Biochemist: The target is a DUF1488 family protein from Pseudomonadota, with this sequence: MNNKKNIEVGRYVVSPMILARNDGGFGAVVSIRSGQGMSSVDRVMHFTPQFISARAALRYAKAEGLAWARCH

The starting nanobody is: EVQLVESGGGVVQPGGSLRLSCAASGSSISLYDLYWYRQAAGIERELIATITRGGTTHYVDSVKGRFTISRDNSENTMYLQMNSLRAEDTGLYYCAAVIREGGIEFSYWGQGTLVTVSS

Structural biologist: Every structure and every effect on binding described here comes from computation, not from measurement.

Biochemist: Numbering each chain sequentially, what does F106->W do in the binder's CDR3 loop?

Structural biologist: It ranks about the same, so the starting design remains our template. Phenylalanine lies against the target's R43 and M45, and the larger tryptophan also reaches its W68. Binder S107 gains a hydrogen bond to target H46, but binder I104 loses contact with target F47, and binder Y108 loses its hydrogen bond to R43. The gains and losses may cancel.

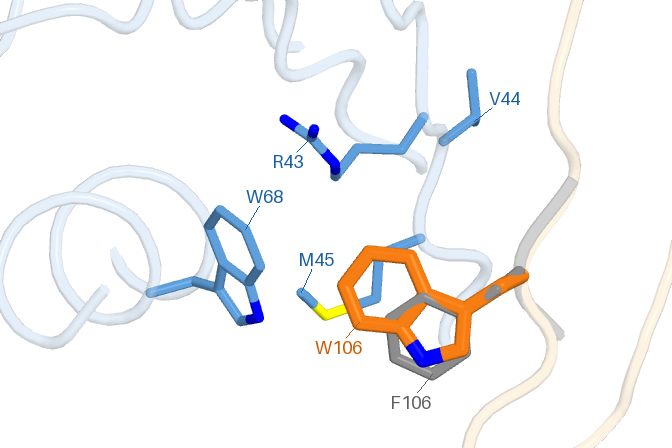
F106->W, with the old side chain gray, the new one orange, and target R43, V44, M45 and W68 blue. Only one of the repeated predictions is pictured each time, with dashes for its possible hydrogen bonds; only those that persist from model to model count as bonds in the text.

Biochemist: What about R100->E with E105->D, in the same loop?

Structural biologist: Predicted affinity falls. In the template, R100 only grazes target T48, while E105 makes a backbone hydrogen bond with target H46. The variant has no reliable pose. Aspartate is generally poor in extended strands and might disturb that pairing, but I can't separate this from the charge reversal at 100.

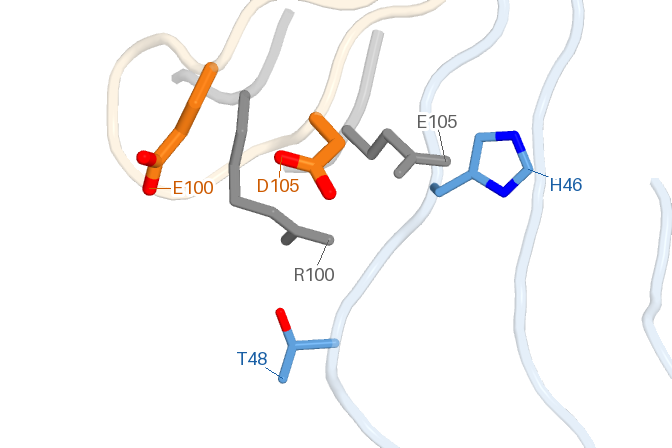
R100->E and E105->D, with target H46 and T48.

Biochemist: How does G103->F with I104->A fare?

Structural biologist: It ranks lower. The template's I104 rests against the target's M45 and F47, and G103 just brushes its T48. Alanine offers that hydrophobic patch much less surface, while phenylalanine restricts a flexible point in the loop. Either could matter, and the new contacts are uncertain.

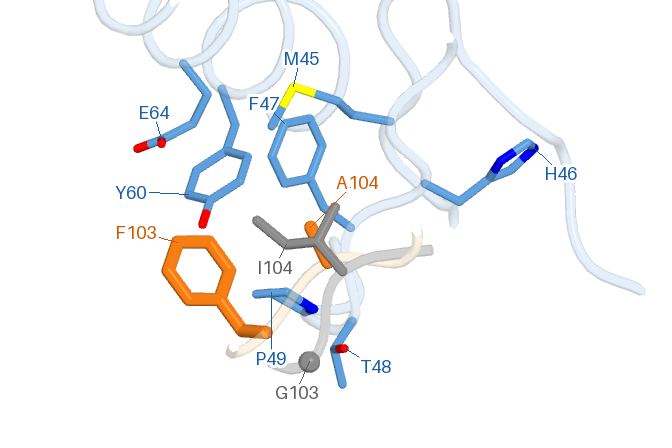
G103->F and I104->A, with target residues including M45, F47 and T48.

Biochemist: And R100->G together with Y108->R?

Structural biologist: The modelled interaction gets much weaker, with no dependable placement of the binder. Y108, also in CDR3, lies against target V41 and R43 and hydrogen-bonds to the latter. Arginine would replace that aromatic ring with a positive charge beside another positive charge, though glycine at 100 may also loosen the loop.

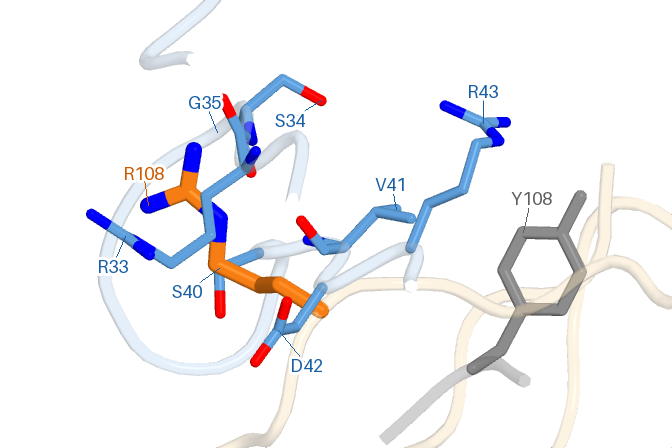
Y108->R laid onto the template's pose, with target residues including V41, D42 and R43.

Biochemist: Suppose the swaps are E105->F and Y108->D.

Structural biologist: That pair is predicted to destabilize the complex. Aspartate could in principle attract target R43, but it is probably too short to cover that residue and V41 as tyrosine does. Without a trustworthy pose, I can't tell whether F105 keeps the backbone bond to target H46, or which swap is responsible.

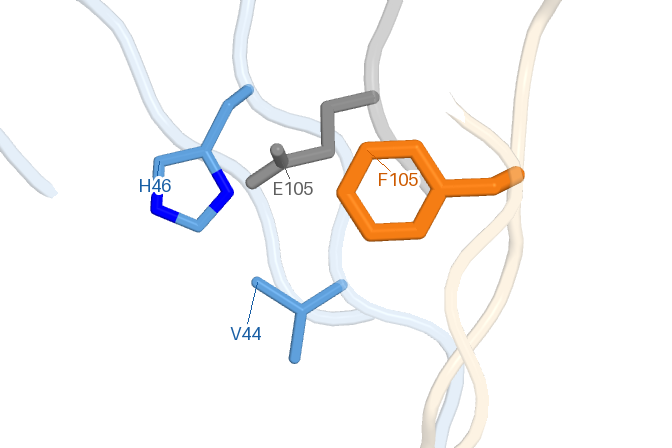
E105->F laid onto the template's pose, with target V44 and H46.

Biochemist: What happens with G103->Q and F106->P?

Structural biologist: Predicted affinity falls sharply, and the binding geometry is unresolved. In the template, binder residues 105, 107 and 109 pair backbone to backbone with the target's H46, V44 and D42, like neighbouring strands of a sheet. Proline would probably distort this stretch, besides removing the aromatic ring from target R43 and M45. Losing glycine at 103 may contribute.

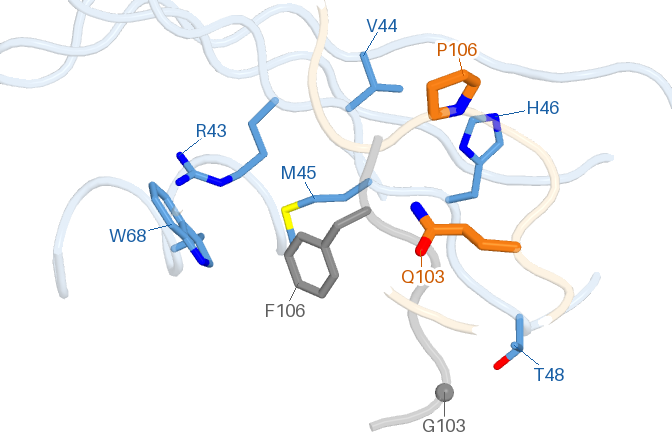
F106->P and G103->Q laid onto the template's pose, with target residues including R43, M45 and T48.

Biochemist: What does I104->T do alone?

Structural biologist: It ranks lower. Threonine is branched like isoleucine, but it is smaller and brings a hydroxyl to the position facing target M45 and F47. No clear pose emerges, so I can only infer that this patch prefers a hydrophobic partner.

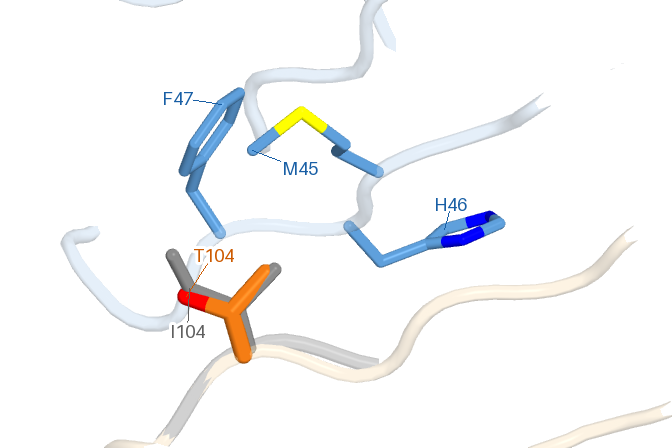
I104->T, with target M45, H46 and F47.

Biochemist: And R100->Q with S107->R?

Structural biologist: The modelled interaction gets weaker, so the template is still the starting design. S107 sits within the paired stretch, bonded to the backbone of target V44, where a long, charged arginine may fit poorly. R100 has little contact to lose, but with the variant's placement uncertain, neither swap can be singled out.

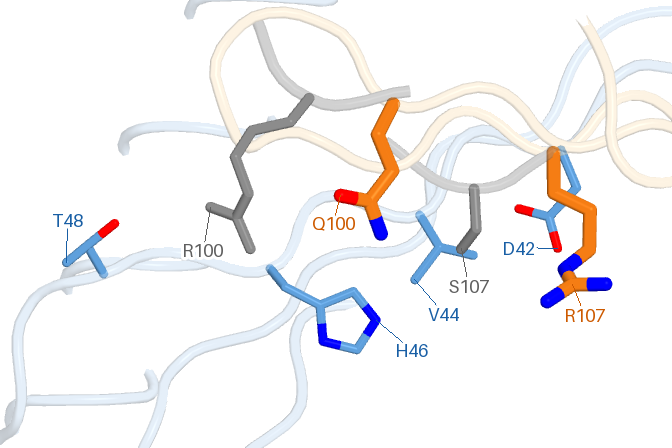
S107->R and R100->Q, with target D42, V44, H46 and T48.

Biochemist: How about E105->K?

Structural biologist: Predicted affinity rises, and this variant becomes the template. Lysine keeps the backbone hydrogen bond to target H46 and now also rests against that residue, plausibly through its long hydrocarbon stem. Binder S107 gains a hydrogen bond to H46 too, while binder I104 loses contact with target F47. The closer fit around the histidine seems to outweigh that loss, although the reversed charge could also help.

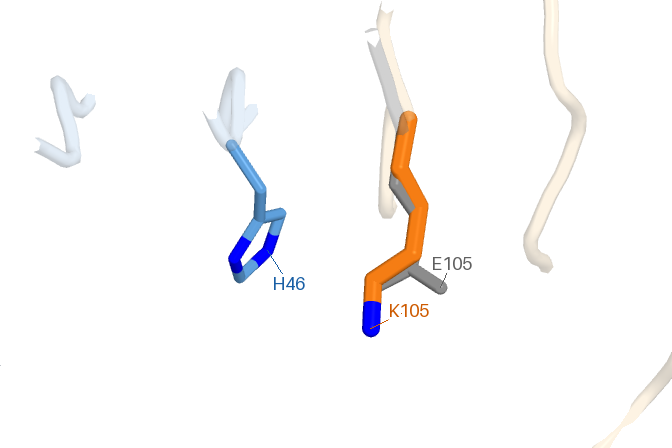
E105->K, with target H46.

Biochemist: With K105 in place, what does Y108->K do?

Structural biologist: It ranks far lower. Tyrosine covers target V41 and R43 and hydrogen-bonds to the arginine, whereas the lysine variant can't be placed reliably. As a single swap, this shows that position 108 matters in itself. Losing the ring and bringing like charges together are both plausible causes.

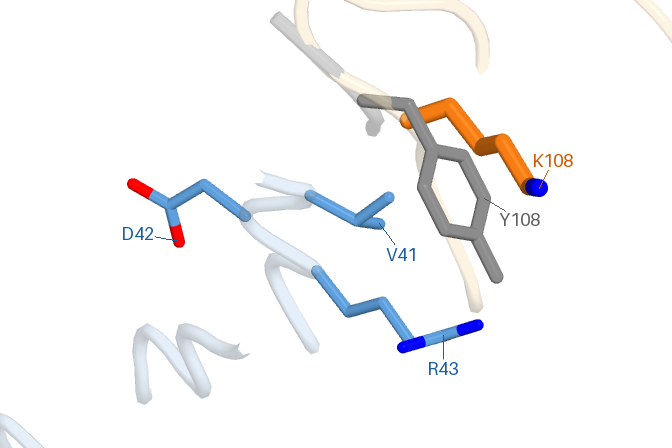
Y108->K, with target V41, D42 and R43.

Biochemist: What about S107->G with Y108->F?

Structural biologist: They are predicted to destabilize the complex severely, and the new contacts are unclear. Phenylalanine keeps the ring that meets target V41 and R43 but lacks the hydroxyl. Glycine removes the side chain that hydrogen-bonds to target H46 and may make the paired backbone too flexible. This pair can't tell us whether phenylalanine alone would be tolerated.

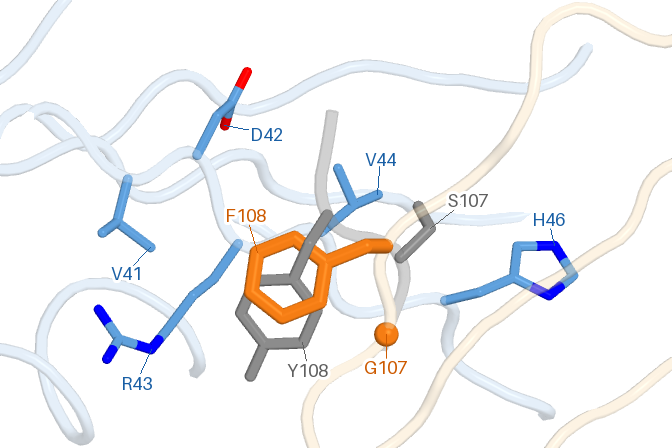
S107->G and Y108->F, with target residues including V41, R43 and H46.

Biochemist: And K105->R with Y108->N?

Structural biologist: Predicted affinity falls steeply. Arginine preserves the positive charge and long side chain next to target H46, while asparagine is much smaller than the tyrosine spanning target V41 and R43. I suspect the lost ring, but there is no credible pose, and the two swaps come together.

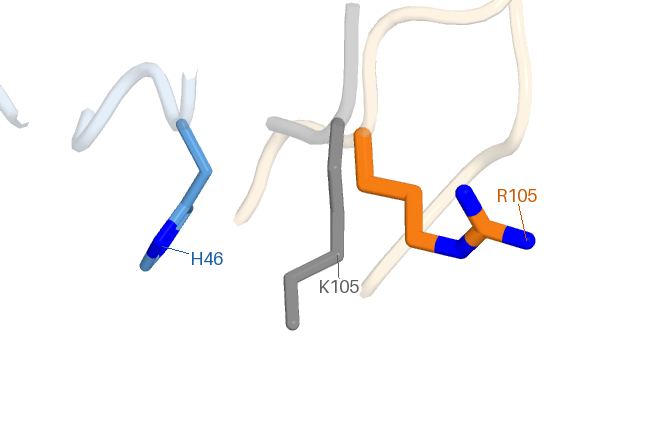
K105->R laid onto the template's pose, with target H46.

Biochemist: How do I104->F and S107->N fare?

Structural biologist: The variant ranks far lower and is set aside. In this template, I104 touches target M45, and S107 bonds to target V44 and H46. Phenylalanine is still hydrophobic but differently shaped, and asparagine may not reproduce serine's hydrogen-bond geometry. The structure is too uncertain to decide between them.

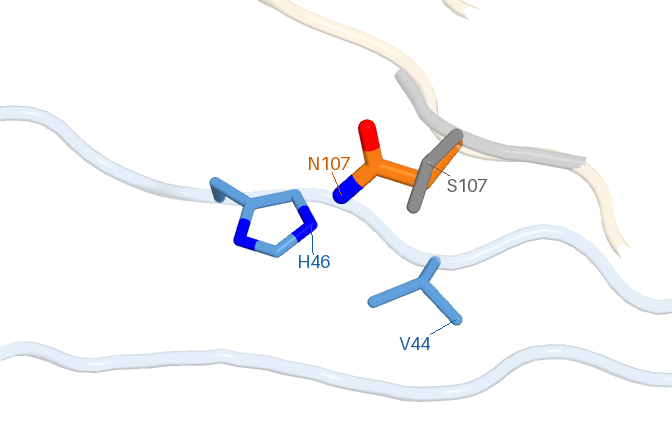
S107->N laid onto the template's pose, with target V44 and H46.

Biochemist: What about I104->V with F106->W?

Structural biologist: The modelled interaction gets much stronger, and both swaps join K105 in the template. Valine keeps the contact with target M45. Tryptophan retains the target's R43 and M45 and adds its V44 and W68, so the broader ring spans from the strand to a helix. Binder S107 also settles against target H46. Meanwhile, target R43 loses its hydrogen bond with binder Y108 and its close packing with binder E1, though the E1 salt bridge remains.

Tryptophan's wider coverage is a tempting explanation, but F106->W alone makes little difference in the starting design. Its benefit may depend on the smaller V104, on K105, or on both.

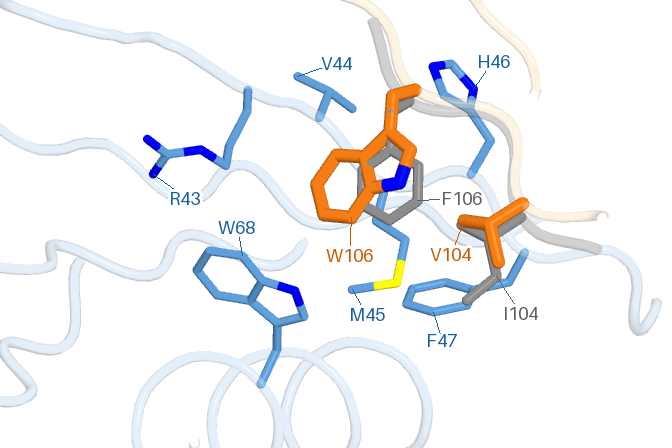
F106->W and I104->V, with target residues including R43, V44, M45 and W68.

Biochemist: From there, what do V104->W and S107->T do?

Structural biologist: Predicted affinity is about level, so the template stays. The binder adopts a different pose, however. Where valine touches only target M45, W104 meets the target's V30, I32, R43, V44, M45 and W68. Residue 107 trades its contacts with target V44 and H46 for a backbone bond to D42. The strand pairing appears to slip, letting W104 take the site W106 fills in the template.

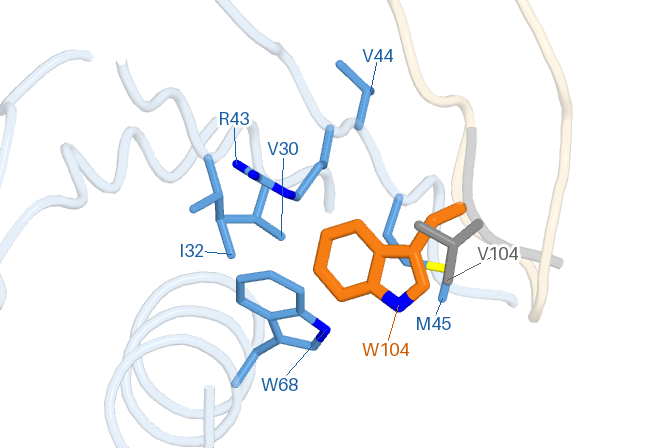
V104->W, with the old binder laid onto the new pose beside target V30, I32, R43, V44, M45 and W68.

Biochemist: And W106->L?

Structural biologist: It ranks far lower, with no convincing pose. Leucine is hydrophobic, but it lacks the broad, flat face that tryptophan presents to the target's R43, V44, M45 and W68. That suggests this site needs size and aromatic character as well.

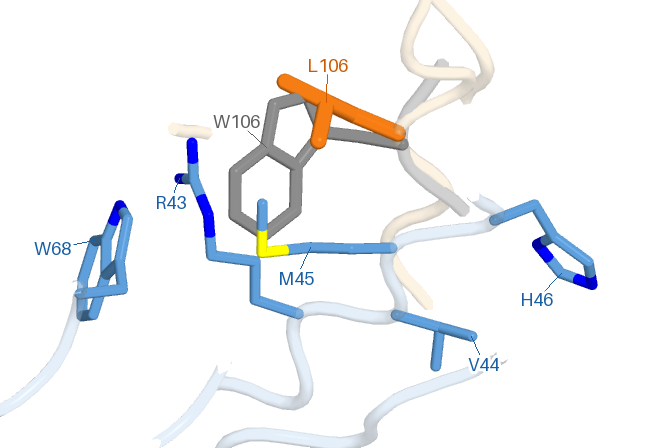
W106->L, with target R43, V44, M45, H46 and W68.

Biochemist: What happens with W106->F and S107->A?

Structural biologist: The modelled interaction gets much weaker. In earlier templates, phenylalanine reaches target R43 and M45 but not V44 or W68, and alanine has no hydroxyl to offer target H46. Both losses could count, though this variant's own contacts can't be established.

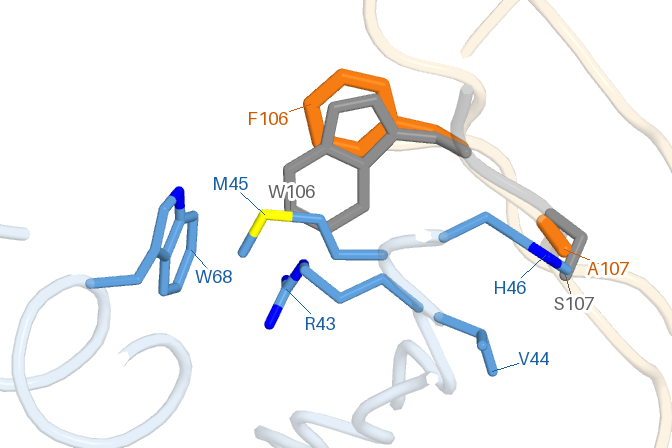
W106->F and S107->A laid onto the template's pose, with target residues including M45, H46 and W68.

Biochemist: What does S107->E do alone?

Structural biologist: It is predicted to destabilize the complex greatly. Like serine, glutamate bonds to the backbone of target V44 and both touches and hydrogen-bonds to H46. Binder Q3 and G103 even gain hydrogen bonds to target S39 and T48, respectively, while binder W106 loses contact with V44. These contacts don't explain so large a drop. Confining a charged group at the interface might be costly, but that is conjecture.

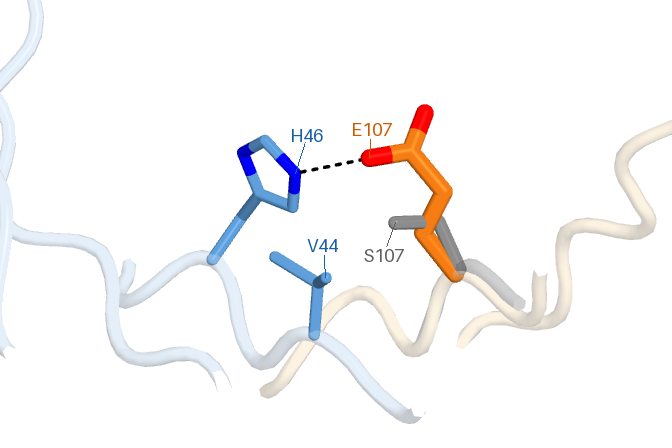
S107->E, with target V44 and H46.

Biochemist: And Y108->S?

Structural biologist: Predicted affinity falls a long way, so the template is kept. Here Y108 lies against target V41 and R43 without hydrogen-bonding to them, and the serine variant yields no reliable pose. Serine keeps a hydroxyl but loses the ring, which suggests that tyrosine's broad surface is what counts.

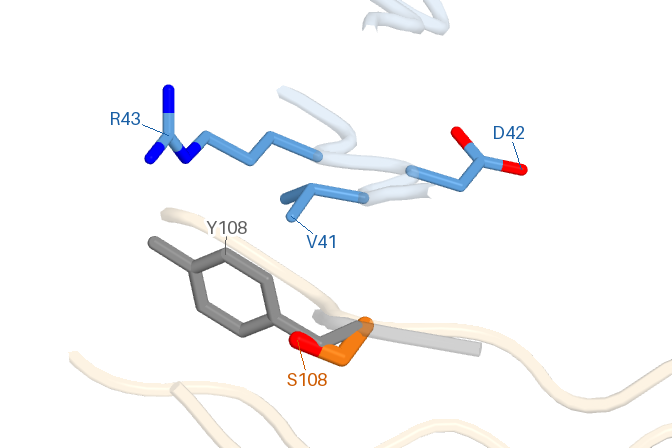
Y108->S, with target V41, D42 and R43.

Biochemist: Which design is best overall?

Structural biologist: The one carrying I104->V, E105->K and F106->W. It ranks far higher than the start, and its interface is predicted with moderate confidence. Its sequence is: EVQLVESGGGVVQPGGSLRLSCAASGSSISLYDLYWYRQAAGIERELIATITRGGTTHYVDSVKGRFTISRDNSENTMYLQMNSLRAEDTGLYYCAAVIREGGVKWSYWGQGTLVTVSS

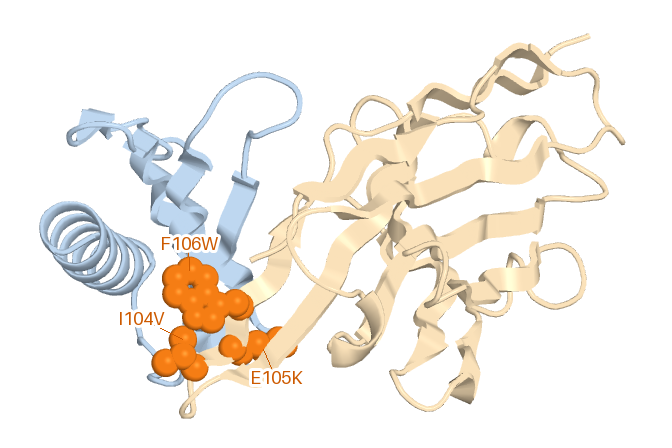
The final complex, with the target pale blue, the binder pale orange, and the changed side chains V104, K105 and W106 as orange spheres.

Biochemist: So what does this target want from a binder?

Structural biologist: The predictions favor an extended stretch that pairs with the target's strand, with binder positions 105, 107 and 109 bonded to the backbones of H46, V44 and D42. Along it, they favor a hydrophobic residue at 104 against target M45, and lysine at 105 and a small serine at 107 around target H46. In that setting, tryptophan suits 106, where it covers the strand and reaches target W68, and tyrosine suits 108, over target V41 and R43. The binder's framework also takes part: E1 forms a salt bridge with target R43, Q3 meets target S39 and V41, and W109 rests against target D42.

The predictions argue against a small polar residue at 104, leucine at 106, glutamate at 107, and small or charged replacements at 108. Proline or glycine within the paired stretch also looks risky, although that evidence comes only from combined swaps.